The target is a bacterial YhcG N-terminal domain-containing protein.

Target sequence: MTELVPASLLTDIRRMIDSARARAAAAVNAELILLYWQVGRRIRDDVLGGQRVGYGQQILPALARQLRAEYGQGWSEQQLRHCIRAAEVFPDEHCSTGDAYGH

Starting binder sequence: SDEESVAEIKRLQDEMEELIDAGDWKAADAAIGKIHRRLEKRLGRDDEETLQLWDRFYKLVYKFFKNRREAMEKAAQ

Computed backbone of the complex, before any changes:
């Protein structure tokens, strides 16, 4: 019994939640590309912050194998290299997830 | 053919930009998927044309998020 909650409030919030879920689902391809950019940036930051020369060259094949095993064929070493290239071309806040999706 | 594949990617990129400009986010996202699948078949190619296709693709995806965010902010006012 939730009679203390106005029905219109609950209805409006439900519609807001459903709408947000539909927008996310309707943009699944854009979100995948954004994810690739984020992954590329994270690898690039790790390489730039790492203490060893060639760190990124050493980890990419292993990382790709691990990601392919868990998430599918789209996670090739070549795809990871393209992710890094995208992060290098667009390193600024224009592609940042913090501004677009908040957390 | 390879020439036909490149031409189709360019056509889809033109279409994607038009859909973004029109604010048709669902159709624009469908175009993103089509373009990405075609570009994935060209992974490992370093020819200038393939690299330019990727470059434009990333710029269009950025435009998609930017324009959609601006439209949502405007609608929330």
């Amino acid at each position: 019994m939730t009679e203390l909650v106005p029905a219109s409030l609950l209805t409006d919030i439900r519609r807001m939640i459903d709408s947000a879920r539909a927008r996310a689902a309707a943009a699944v391809n854009a979100e995948l590309i954004l994810l690739y950019w984020q992954v590329g940036r994270r690898i690039r930051d790790d390489v730039l912050g790492g203490q060893r020369v060639g760190y990124g060259q050493q980890i990419l094949p292993a990382l790709a194998r691990q990601l392919r095993a868990e998430y599918g064929q789209g996670w090739s070493e070549q795809q990871l290299r393209h992710c890094i290239r995208a992060a290098e071309v667009f390193p600024d806040e224009h592609c940042s997830t913090g501004d677009a999706y908040g957390h | 053919s390879d020439e036909e594949s490149v031409a189709e990617i360019k056509r889809l990129q033109d279409e994607m930009e038009e859909l973004i400009d029109a604010g048709d986010w669902k159709a624009a996202d469908a175009a993103i998927g089509k373009i990405h699948r075609r570009l994935e078949k060209r992974l490992g190619r370093d020819d200038e044309e393939t690299l330019q296709l990727w470059d434009r693709f990333y710029k269009l995806v950025y435009k998609f998020f930017k324009n959609r965010r601006e439209a949502m902010e405007k609608a929330a006012q």

All structures and outcomes described here are computed rather than measured, and real binding may differ.

## Variant 1: F57L

As a result of F57L, predicted affinity increases. Position 57 lies in the binder's third helix, where both phenylalanine and leucine rest against target I33. The new contacts appear elsewhere: binder H36 reaches target L32, binder L51 meets target R85, and binder V61 meets target A30. The smaller side chain may let the helices settle more closely onto the target. This variant becomes the baseline, the design on which further swaps are made.

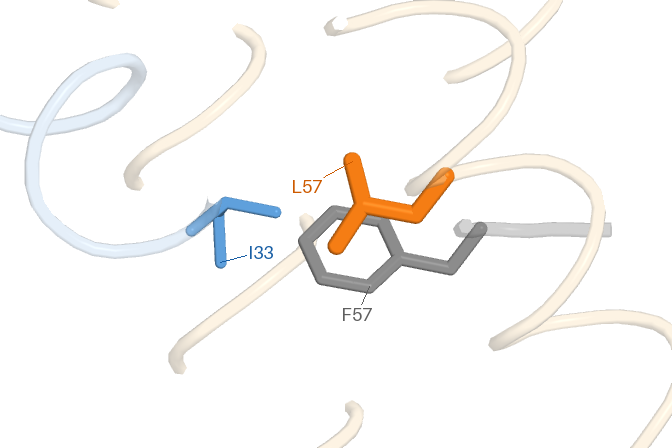
F57L beside target I33, with the old side chain in gray, the new one in orange and the target residue in blue. Each close-up shows one of several predicted models, with close polar atoms joined by dashes; the discussion ignores those that don't recur across predictions.

## Variant 2: Y58F/Y62F

Under Y58F/Y62F, modelled affinity for the target goes up. Each swap removes a hydroxyl from a ring in helix 3. Binder F58 keeps target I33, A86 and F90 and adds Y36 and W37, while position 62 leaves target T97 for L34, W37 and F90. Nearby, binder W54 gains a hydrogen bond to target H82, and binder D55 touches target V89. Plain rings plausibly suit this largely nonpolar patch, although neither swap can be credited alone. Both are carried forward.

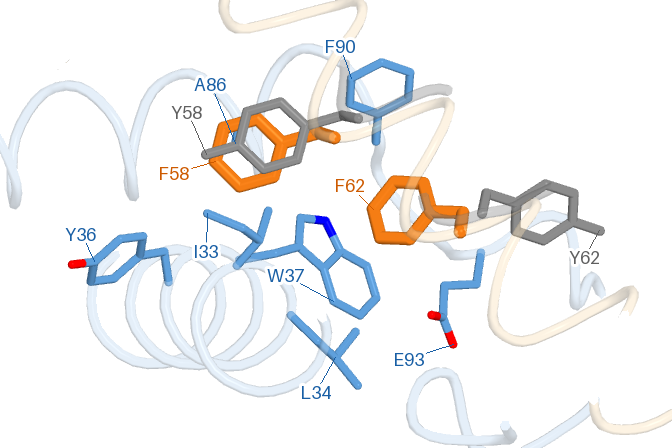
Y58F/Y62F with target I33, L34, Y36, W37, A86 and F90.

## Variant 3: E40Q/K59A

With E40Q/K59A, the binder is predicted to grip the target better. In helix 2, Q40 grazes target Y36 and Q79 as the glutamate does, losing only a faint contact with G74. In helix 3, A59 takes the lysine's place against target F90. Each swap removes a charge at the interface, but the contacts change too little to explain the gain. Both join the baseline.

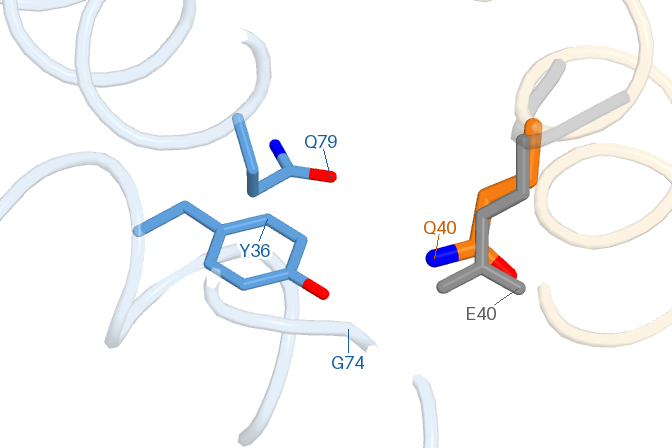
E40Q with target Y36, G74 and Q79.

## Variant 4: L51D/F65I

After L51D/F65I, computed affinity holds. Both positions lie in helix 3. Binder D51 stays against target R85 and forms a salt bridge with it. Binder I65 keeps target L34 but trades the ring's contacts with A30 and E31 for T97, and binder L43 loses target H82. The new charge pair may offset the lost packing, or both changes may matter little. Neither swap is kept.

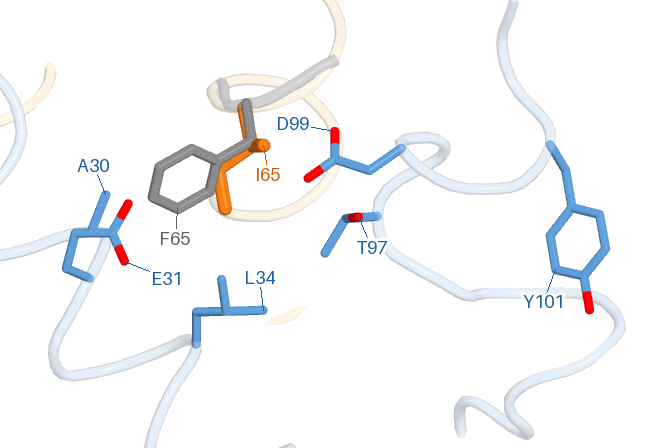
F65I with target A30, E31, L34 and T97.

## Variant 5: L43M/L57H

Under L43M/L57H, predicted affinity for the target holds steady. In the loop between helices 2 and 3, the longer M43 keeps target H82 and extends to Q78 and Q79. Binder H57, though more polar than leucine, still lies against target I33. Meanwhile, binder H36 loses its contact with target L32 and its hydrogen bond to Y36. Gains and losses may cancel, and the baseline stands.

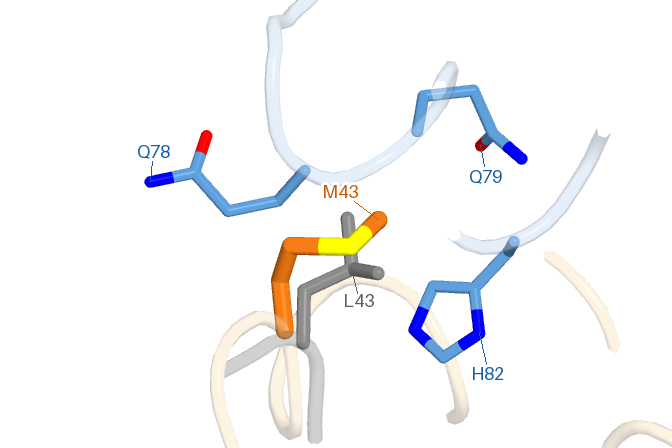
L43M with target Q78, Q79 and H82.

## Variant 6: K66S

With K66S, the binder is expected to grip the target about as well as before. K66, in the later part of helix 3, has no stable partner in this baseline. Serine only brushes target D99, while binder M72 picks up target R23. The long, positive side chain seems dispensable here, but removing it brings no advantage, and the swap is dropped.

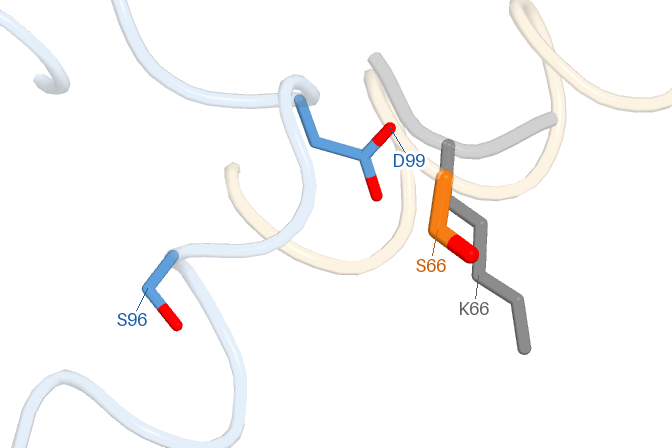
K66S with target S96 and D99.

## Variant 7: I32L

As a result of I32L, predicted affinity decreases. Binder I32, in helix 2, sits against target N29 and A30. Leucine keeps both and adds target I33, and binder Q40 gains a hydrogen bond to target Q79, so the contacts do not account for the decline. Isoleucine branches closer to the backbone, and that shape may simply fit this spot better. The baseline retains I32.

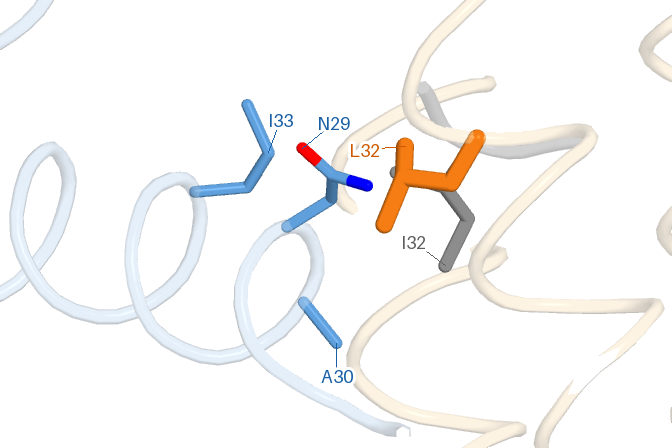
I32L with target N29, A30 and I33.

## Variant 8: F58M

Under F58M, computed affinity for the target stays level. Methionine preserves the contacts with target I33, W37 and F90 and gives up Y36 and A86. A flexible, nonpolar chain apparently covers enough of this patch to stand in for an aromatic ring. With nothing gained, F58 remains.

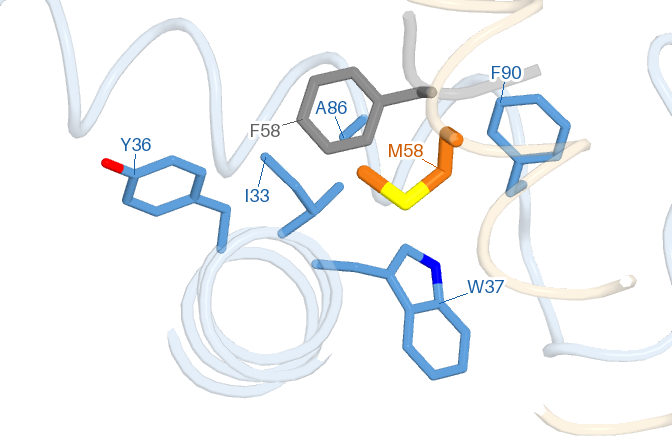
F58M with target I33, Y36, W37, A86 and F90.

## Variant 9: L57F/F58Y

With L57F/F58Y, the binder's modelled grip is about the same. Both swaps restore starting residues. F57 still meets target I33, while Y58 keeps target I33, A86 and F90 and exchanges Y36 and W37 for a hydrogen bond to H82. Elsewhere, binder H36 and W54 lose their hydrogen bonds to the target, and binder F62 loses target L34. In return, binder Q40 bonds to target Q79 and binder F65 reaches target A100.

Since reversing these earlier swaps costs little, their value may depend on the surrounding residues, which now include binder Q40, A59 and F62. The baseline is unchanged.

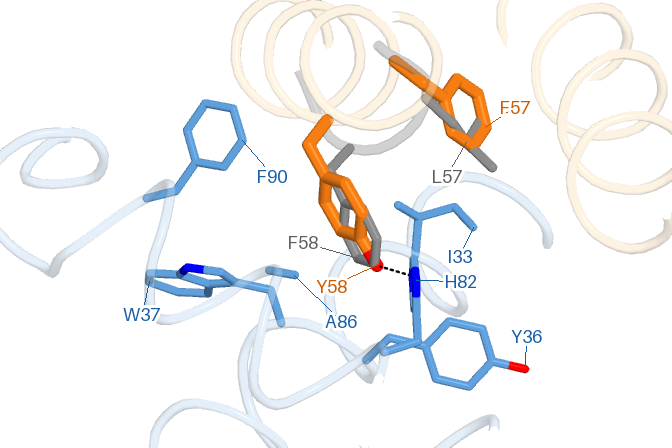
L57F/F58Y with target I33, Y36, W37, H82, A86 and F90.

## Variant 10: R45P

As a result of R45P, affinity is predicted to increase. Neither arginine nor proline makes lasting contact with the target from this loop position, but the neighbors respond. The backbone of binder G44 gains a hydrogen bond to target Q78, and binder D46 bonds to target Q78 and H82, while binder L43 lets go of H82. Proline restricts backbone rotation, so it probably favors a loop shape that presents these polar groups to the target. P45 enters the baseline.

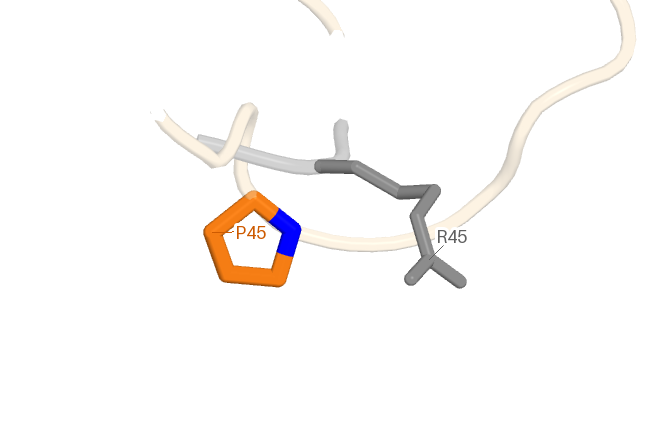
R45P, with no target residue near enough to be drawn.

## Variant 11: L57N

Under L57N, modelled affinity for the target goes down. Leucine sits firmly against target I33, whereas the small, polar asparagine hardly reaches it. Phenylalanine and histidine both maintain that contact and are tolerated in paired swaps, which suggests that lost packing matters more than polarity alone. L57 stays.

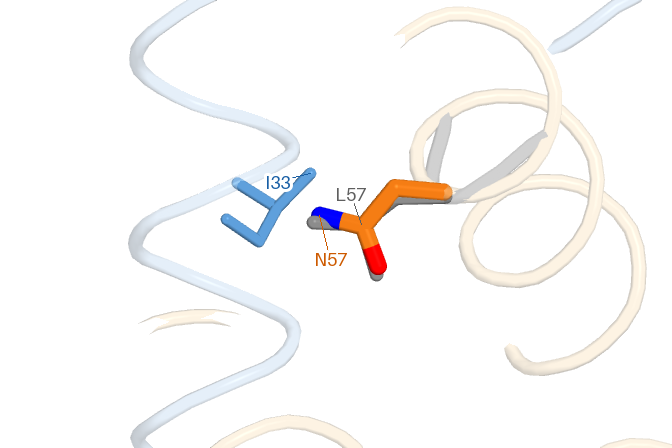
L57N beside target I33.

## Variant 12: D29F/G44Y

With D29F/G44Y, the binder is predicted to grip the target less well. Binder D29, in helix 2, forms hydrogen bonds to the backbone of target V28, N29 and A30, with further bonds to N29. Phenylalanine has no polar group to replace the carboxylate, and merely leans on target A26, A27 and A30. In the loop, Y44 loses the glycine's backbone bond to target Q78.

The whole binder shifts. Its V61 and F64 both leave target A30, and F64 also leaves A27. New contacts from binder H36, F62 and F65 to target N29, E93 and D99, respectively, evidently do not compensate. The lost aspartate network is a likely cause, but the loop swap may share responsibility. Both are discarded.

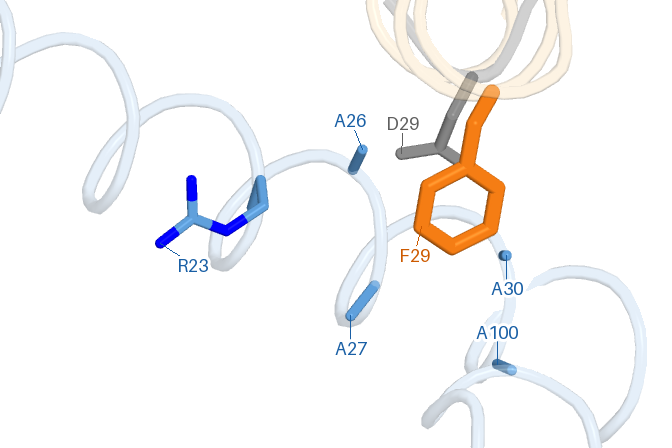
D29F with target R23, A26, A27, A30 and A100, the old binder overlaid on the new pose.

## Variant 13: A30L

Following A30L, computed affinity holds. Binder position 30, in helix 2, only skims target N29 whether it carries alanine or leucine. The added nonpolar bulk seems to find no surface to cover, and the baseline keeps its alanine.

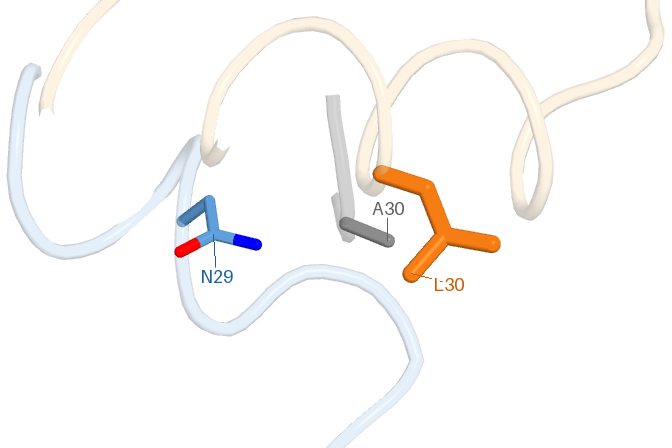
A30L beside target N29.

## Variant 14: F58L/M72I

Under F58L/M72I, predicted affinity for the target falls. Binder L58 retains target W37 and F90 but loses I33, Y36 and A86. Hydrogen bonds also disappear between binder H36 and target Y36, and between binder D46 and target Q78 and H82.

Position 72, near the end of helix 3, has no persistent target contact in either form, which points toward F58L without isolating it. Phenylalanine, tyrosine and methionine at 58 all reach target I33, so leucine may fall short by failing to span the patch. Neither swap is retained.

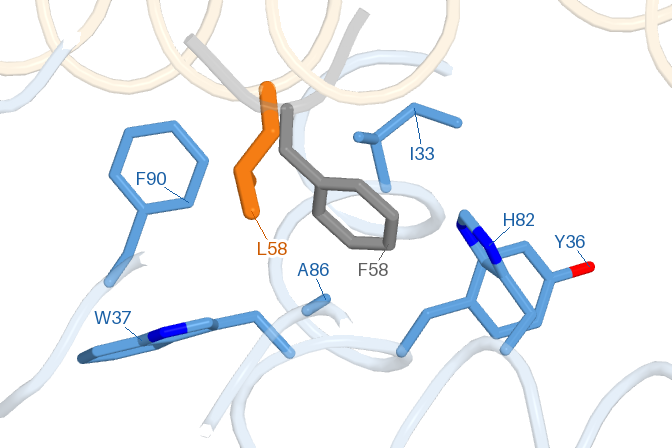
F58L with target I33, Y36, W37, H82, A86 and F90.

## Variant 15: H36N/L51D

With H36N/L51D, the expected grip on the target is about the same. In helix 2, N36 keeps target I33 but loses the histidine's contacts with L32 and Y36, including the hydrogen bond. Binder Q40 bonds to target Y36 instead, and binder D51 again forms a salt bridge with target R85. These polar gains may balance the loss of the ring. The baseline stays as it is.

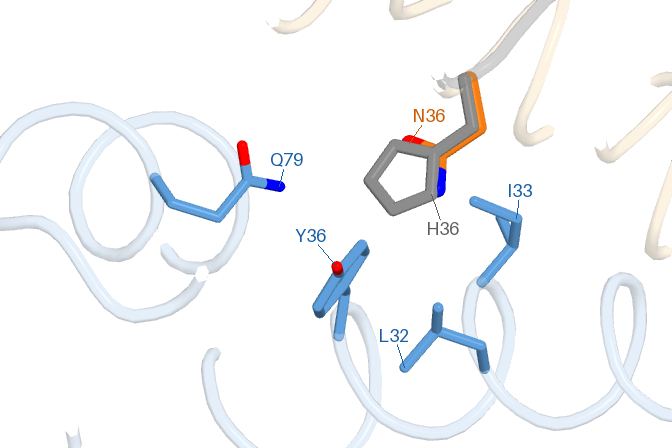
H36N with target L32, I33, Y36 and Q79.

## Variant 16: K66R

After K66R, predicted affinity holds. In the current baseline, binder K66 lies against target G98 and D99. Arginine preserves the charge but makes no consistent contact. As with serine, the result suggests that this edge of the interface contributes little, and the swap is not adopted.

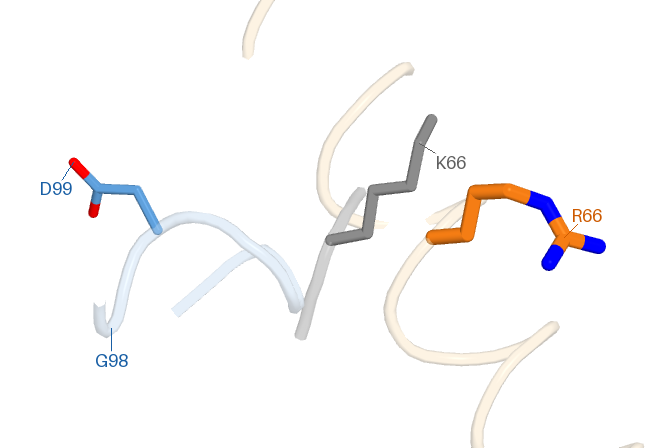
K66R with target G98 and D99.

## What the target asks of a binder

The best design overall carries E40Q/R45P/F57L/Y58F/K59A/Y62F and is predicted to bind far better than the starting one, with a confidently modelled interface.

Final binder sequence: SDEESVAEIKRLQDEMEELIDAGDWKAADAAIGKIHRRLQKRLGPDDEETLQLWDRLFALVFKFFKNRREAMEKAAQ

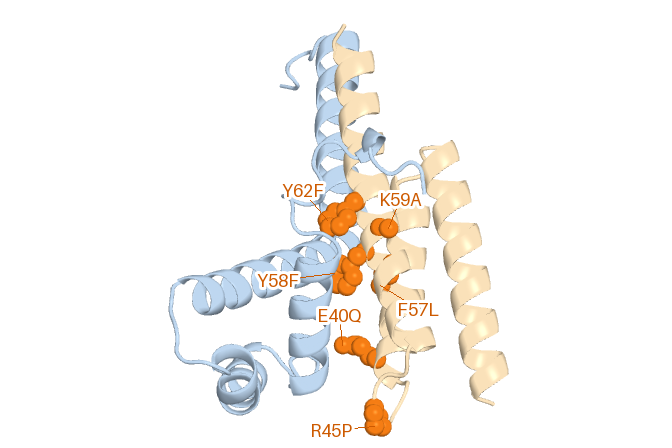
The final complex, with the target in pale blue, the binder in pale orange and the side chains that differ from the start as orange spheres.

The predictions favor a nonpolar face on binder helix 3, laid across target A30, I33, L34, W37 and F90. Binder position 57 needs enough reach to meet target I33, as leucine has. Position 58 is well served by phenylalanine or methionine, which span target I33, W37 and F90. Binder A59, V61, F62, F64 and F65 complete this face, though none is tested alone.

Polar contacts flank the patch. The predictions favor keeping binder D29 against the backbone of target V28 to A30, with isoleucine nearby at binder position 32. In the binder's loop they favor proline at 45, which appears to position G44 and D46 for target Q78 and H82.

The swaps to avoid are I32L and L57N, along with the pairs D29F/G44Y and F58L/M72I. Extra bulk at binder position 30, serine or arginine at 66, and the paired swaps that add a salt bridge from 51 bring no predicted benefit.